# Design review: an antibody Fv against an ABC transporter permease

The site on this ABC transporter permease posed a problem of polar recognition. It was mostly loop, mixing acidic, basic and hydrogen-bonding groups with a few nonpolar side chains, so a binder had to compensate for the water it displaced.

Target sequence: MITGFLLYGMLGWIMEILWTGLHSLLKKDYSLMGQTSLWMFPIYGTAVFLEPLFLFLADVPPVVRGGIYMICIYMAEYASGWGLQRVAGVCPWDYSESKYHVNGLIRLDYAPVWFTVGLFFESIFYHFLY

Starting Fv: VH: EVQLVQSGAEVKKPGASVKVSCKASGYTFTDYRMHWVRQAPGQGLEWIGYINLKLNVITYRRKFQGRVTMTADTSTSTVYMELSSLRSEDTAVYYCARAEQGTTYFDYWGQGTLVTVSS VL: DVQVTQSPSSLSASVGDRVTITCRSSQSSSDGFGDDDLSWYLHKPGKAPQLLIYEASKRASGVPDRFSGSGSGTDFTLTISSLQPEDFATYYCQQHDDSQYTFGQGTKVEIK

All structures and binding outcomes here were computed, not measured. A script chose the changes, and each candidate was built on and compared with the best design so far, called the reference. H: and L: mark the binder's heavy and light chains, each numbered sequentially; residues without a prefix belong to the target.

## 1. H:N52D and L:Y101R

H:N52D replaced an asparagine hydrogen-bonded to D94 and S96, and L:Y101R a tyrosine bonded to E97. Next to the reference, this candidate was predicted to bind far worse. No reliable complex emerged, though an aspartate beside D94 may have been repelled.

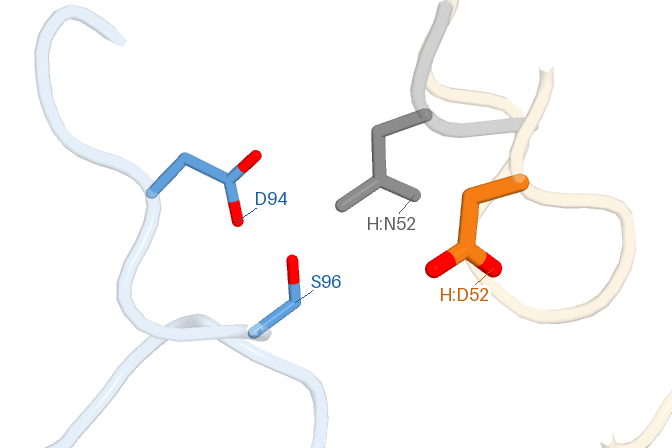
H:N52D near D94 and S96, with the old side chain gray, the new one orange and target residues blue. Dashes in these pictures mark polar contacts in a single prediction; the text counts only contacts that most of the models share.

## 2. H:G102P and L:S99Q

H:G102P altered a glycine whose backbone hydrogen-bonded to S96 and H101, while L:S99Q replaced a serine bonded to E97. In the model, the pair appeared to compromise binding severely. The new contacts were uncertain, but proline lacks an amide hydrogen and restricts the backbone, potentially disrupting those bonds.

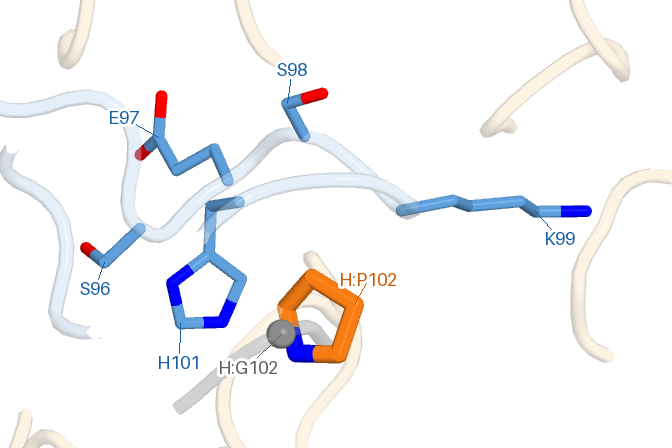
H:G102P near S96, E97 and H101.

## 3. H:R33S and H:N52I

H:R33S and H:N52I replaced residues that hydrogen-bonded to S96, the asparagine also to D94. Predicted binding fell far short of the reference. The Fv could not be placed confidently; losing polar partners for S96 was a plausible cause.

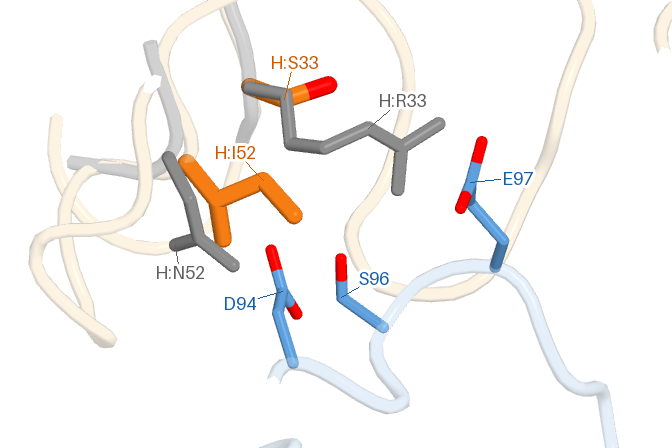
H:N52I and H:R33S near D94, S96 and E97, with the candidate laid onto the earlier pose.

## 4. H:L55H, L:S30F and L:H96K

H:L55H replaced a leucine resting against D94, G104 and L105. L:S30F and L:H96K altered residues that only grazed the target, the former at H23 and K27, the latter at E97. Compared with the reference, the candidate was expected to bind worse. Without a dependable structure, the cause stayed unclear.

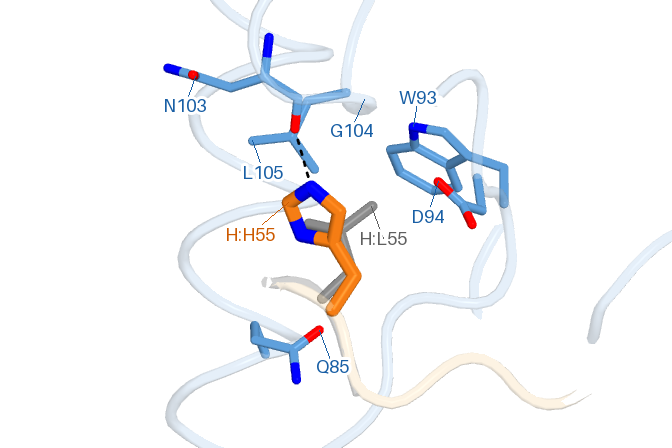
H:L55H near D94, G104 and L105.

## 5. H:G102F and L:D98S

H:G102F enlarged the glycine paired with the S96 backbone, and L:D98S removed an acid marginally touching H23 and K27. The calculation suggested a large loss of binding. It gave no trustworthy arrangement, but a ring might have obstructed the close approach of the backbones.

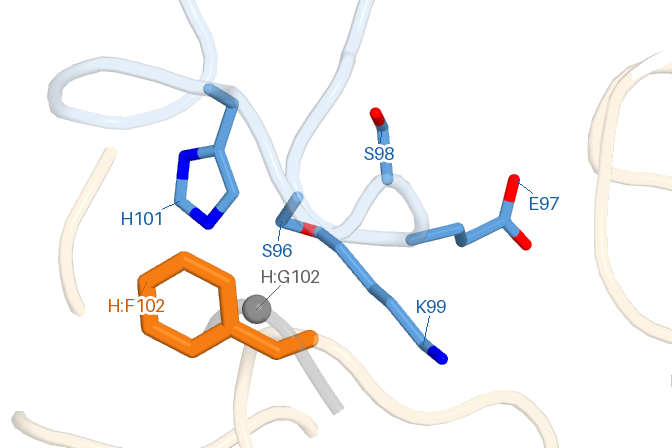
H:G102F near S96, E97 and H101.

## 6. H:Q101Y and L:S30D

H:Q101Y replaced a glutamine hydrogen-bonded to S96, and L:S30D a serine brushing H23 and K27. The candidate outperformed the starting design in predicted binding and became the reference. H:Y101 lay against S96, H101 and N103, whereas L:D30 made no persistent contact. Broader packing probably outweighed the lost hydrogen bond, although neither change was tested alone.

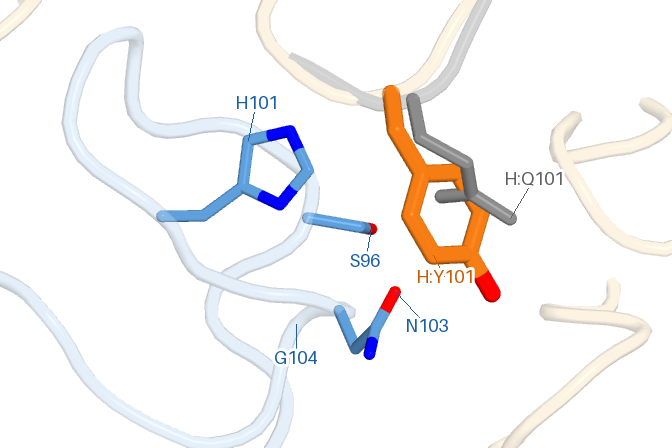
H:Q101Y near S96, H101 and N103.

## 7. H:V57T and L:F33Y

H:V57T and L:F33Y introduced hydroxyls on residues lying against D94 and D109, respectively. Next to the reference, the candidate was predicted to bind better, and both changes were kept. Each residue retained its packing and hydrogen-bonded to its aspartate, while L:Y33 also reached Y100. Supplying donors with little change in shape likely suited these acids.

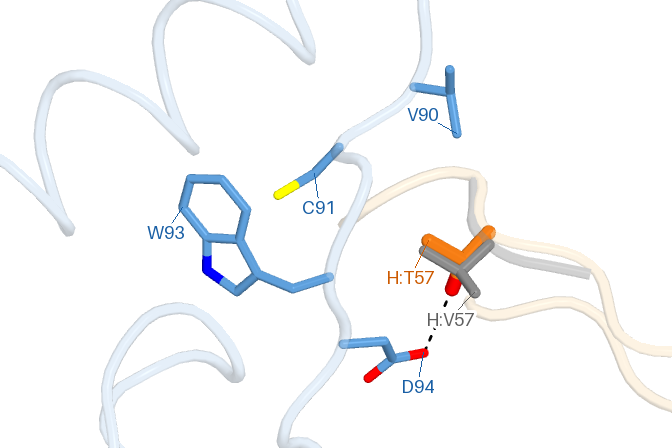
H:V57T near C91, W93 and D94.

## 8. H:L55I, H:N56D and L:D98N

H:L55I altered a leucine that contacted C91, D94, G104 and L105 and shared a backbone hydrogen bond with C91. H:N56D replaced an asparagine bonded to the G89 backbone, and L:D98N an aspartate by then salt-bridged to K27. In the model, these changes appeared to weaken binding greatly.

Both hydrogen bonds and the salt bridge disappeared. H:I55 retained only G104 and L105, H:D56 met Q85, and L:N98 grazed Q35. Packing gained elsewhere apparently could not offset these losses.

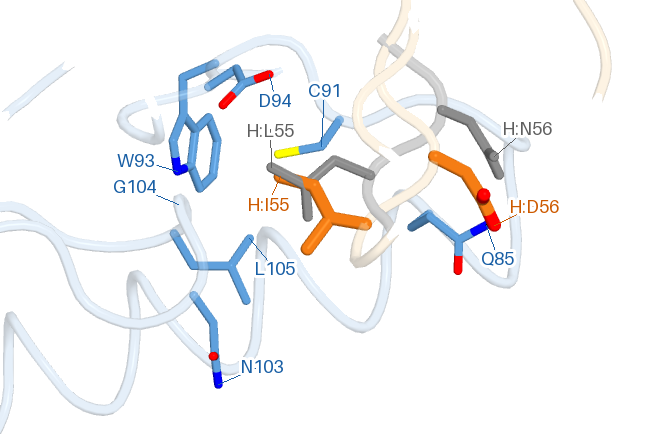
H:L55I and H:N56D near Q85, C91, G104 and L105.

## 9. H:T104H and L:Y33N

H:T104H replaced a threonine against E97, and L:Y33N the tyrosine engaging Y100 and D109. Computed binding lagged far behind the reference. H:H104 and L:N33 bonded to the backbones of E97 and K99, respectively, but the tyrosine's contacts vanished, as did a bond from H:R33 to S96. The new bonds seemingly counted for less than the interactions lost.

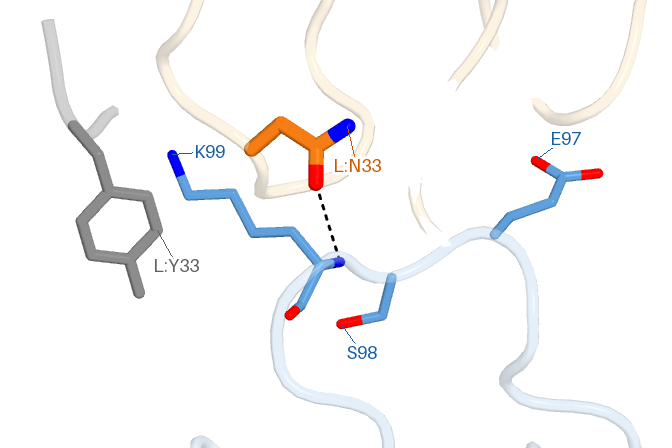
L:Y33N near E97, S98 and K99, with the old binder laid onto the new pose.

## 10. H:K54T and H:Y101I

H:K54T shortened a lysine hydrogen-bonded to N103, and H:Y101I removed the ring spanning S96, H101 and N103. Against the reference, the candidate was expected to bind far worse. H:T54 only skimmed Q85 and N103, while H:I101 lost N103 despite gaining a backbone bond to H101. Bonds to C91 and G89 also went, suggesting that the heavy chain's second binding loop had loosened.

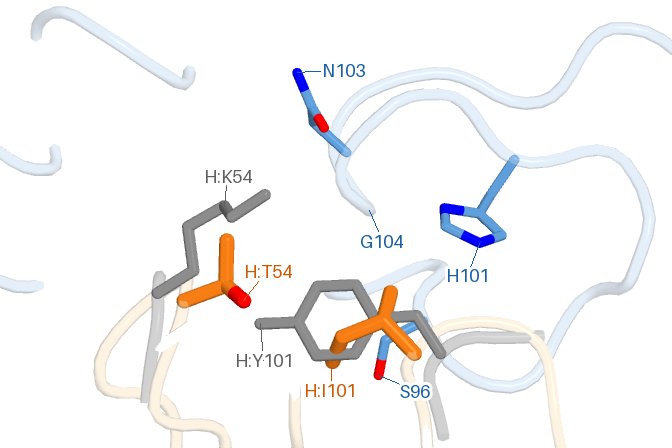
H:Y101I and H:K54T near S96, H101 and N103.

## 11. H:Y50N, H:L55R and H:T103L

H:L55R put a charge in place of the leucine against C91 and L105. H:Y50N and H:T103L altered residues in light contact around E97. The calculation pointed to severely impaired binding. No convincing complex formed; partly burying arginine was one possible cost.

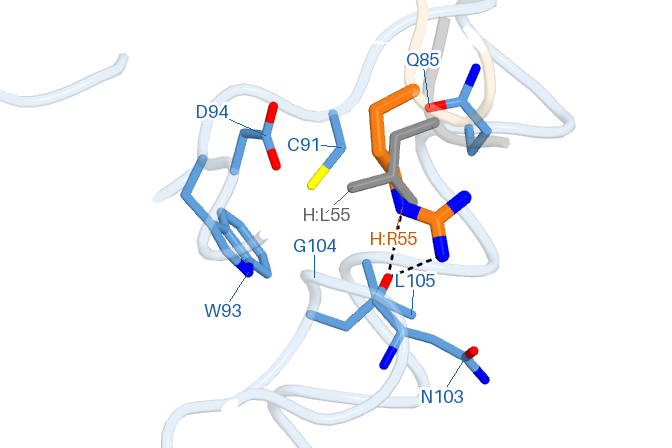
H:L55R near C91, D94 and L105.

## 12. H:R33Y, H:T57I and L:D35S

H:R33Y and H:T57I replaced hydrogen-bond partners of S96 and D94, and L:D35S the aspartate salt-bridged to K99. The candidate greatly underperformed the reference in predicted binding. Its geometry was unresolved, but removing several polar interactions together may have been too costly.

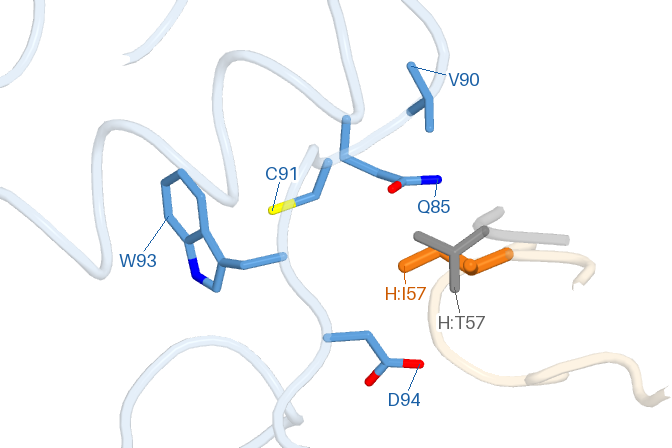
H:T57I near C91, W93 and D94.

## 13. H:L55Y and H:T57K

H:L55Y enlarged the leucine against C91 and L105, and H:T57K replaced the threonine bonded to D94. The candidate was predicted to bind about as well as the reference, which stayed unchanged. H:Y55 preserved the C91 backbone bond and added bonds to N103, while H:K57 lay along P92, W93 and D94. These gains perhaps balanced the loss of the threonine's bond and of that between H:N52 and S96.

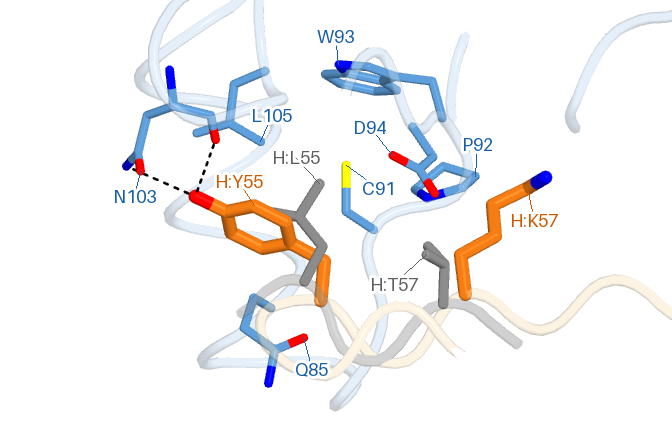
H:L55Y and H:T57K near C91, W93, D94 and N103.

## 14. H:T57V and H:Y101Q

H:T57V and H:Y101Q restored starting residues, removing the hydroxyl bonded to D94 and the ring against S96, H101 and N103. In the model, this appeared to compromise binding. H:V57 merely rested on D94, and H:Q101 engaged only S96. Since L:D30 and L:Y33 remained, the result supported the earlier heavy-chain changes as a pair.

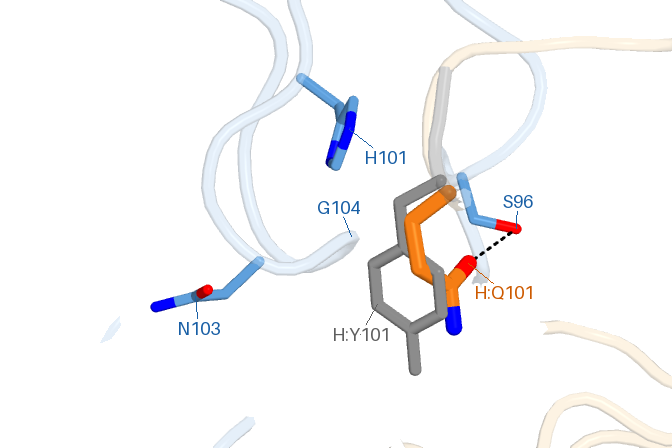
H:Y101Q near S96, H101 and N103.

## 15. H:N56G and L:D35N

H:N56G removed the side chain bonded to the G89 backbone, and L:D35N neutralized the aspartate paired with K99. Predicted binding surpassed the reference, and both changes were carried forward. H:G56 only brushed G89 and V90, and L:N35 scarcely reached K99 and Y100, so contacts did not explain the gain. Glycine may have eased strain in the loop.

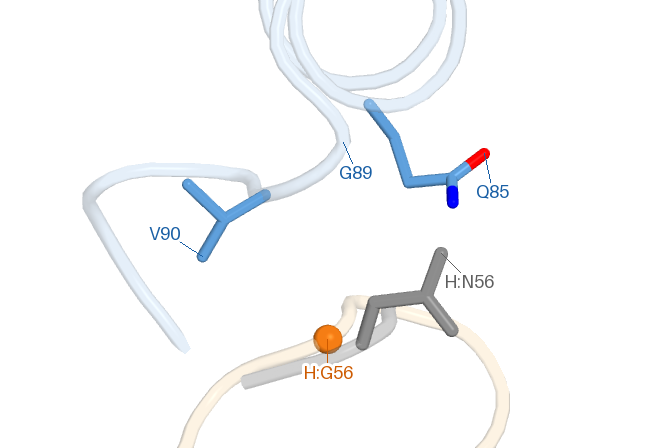
H:N56G near Q85, G89 and V90.

## 16. H:L53P, H:K54R and L:S29A

H:K54R replaced the lysine bonded to N103, while H:L53P and L:S29A altered residues without lasting target contacts. Next to the reference, the candidate was expected to bind better, and it took over that role. H:R54 lay against N103 without the hydrogen bond, and the other positions stayed uninvolved. Arginine packing or a loop stiffened by proline could have helped, but neither was isolated.

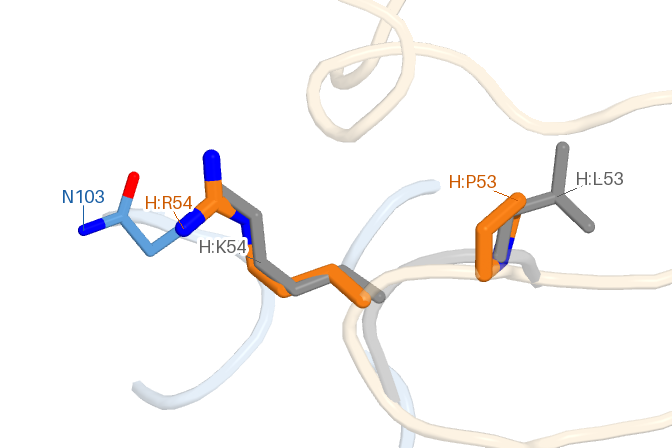
H:K54R and H:L53P shown with N103.

## 17. H:G56L and H:Y101K

H:G56L enlarged the glycine near G89 and V90, and H:Y101K replaced the ring then covering S96, H101, N103 and G104. The calculation indicated weaker binding. H:L56 made only glancing contacts, H:K101 held none steadily, and bonds from H:R33 and H:L55 to the target backbone were lost. Missing aromatic packing or a distorted loop could have been responsible.

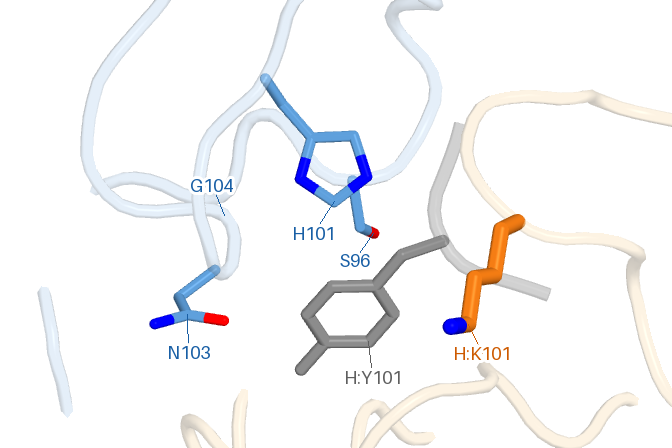
H:Y101K near S96, H101, N103 and G104.

## The final design and what the target favored

Candidate 16 was the best overall, with far better predicted binding than the start. It carried H:L53P, H:K54R, H:N56G, H:V57T, H:Q101Y, L:S29A, L:S30D, L:F33Y and L:D35N.

Final Fv: VH: EVQLVQSGAEVKKPGASVKVSCKASGYTFTDYRMHWVRQAPGQGLEWIGYINPRLGTITYRRKFQGRVTMTADTSTSTVYMELSSLRSEDTAVYYCARAEYGTTYFDYWGQGTLVTVSS VL: DVQVTQSPSSLSASVGDRVTITCRSSQSADDGYGNDDLSWYLHKPGKAPQLLIYEASKRASGVPDRFSGSGSGTDFTLTISSLQPEDFATYYCQQHDDSQYTFGQGTKVEIK

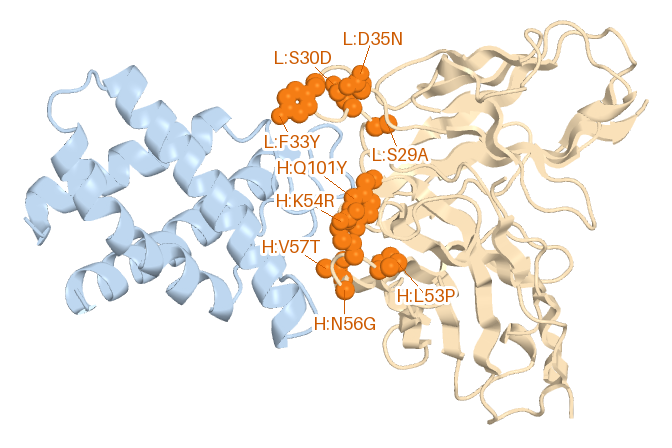
The final complex, with the target pale blue, the binder pale orange and side chains differing from the start as orange spheres.

The predictions favored a hydrogen-bonded core around D94, S96 and E97. In the confidently modelled final interface, H:R33, H:N52 and the H:G102 backbone held S96; H:N52 and H:T57 held D94; and L:S99 and L:Y101 held E97. Around this core, they favored tyrosines at H:101 and L:33 for broad packing, and leucine at H:55 with its backbone bonded to C91, though tyrosine there was tolerated alongside H:K57. Proline, arginine and glycine at H:53, H:54 and H:56 accompanied gains for less certain reasons. L:E55 and L:D97 kept salt bridges to K99 and K27, while that of L:D35 was dispensable alongside H:N56G.

The predictions disfavored candidates that replaced H:G102, H:R33 or H:N52, removed the packing tyrosines, or put histidine, isoleucine or arginine at H:55. Because every candidate combined changes, each single-position preference remained an inference.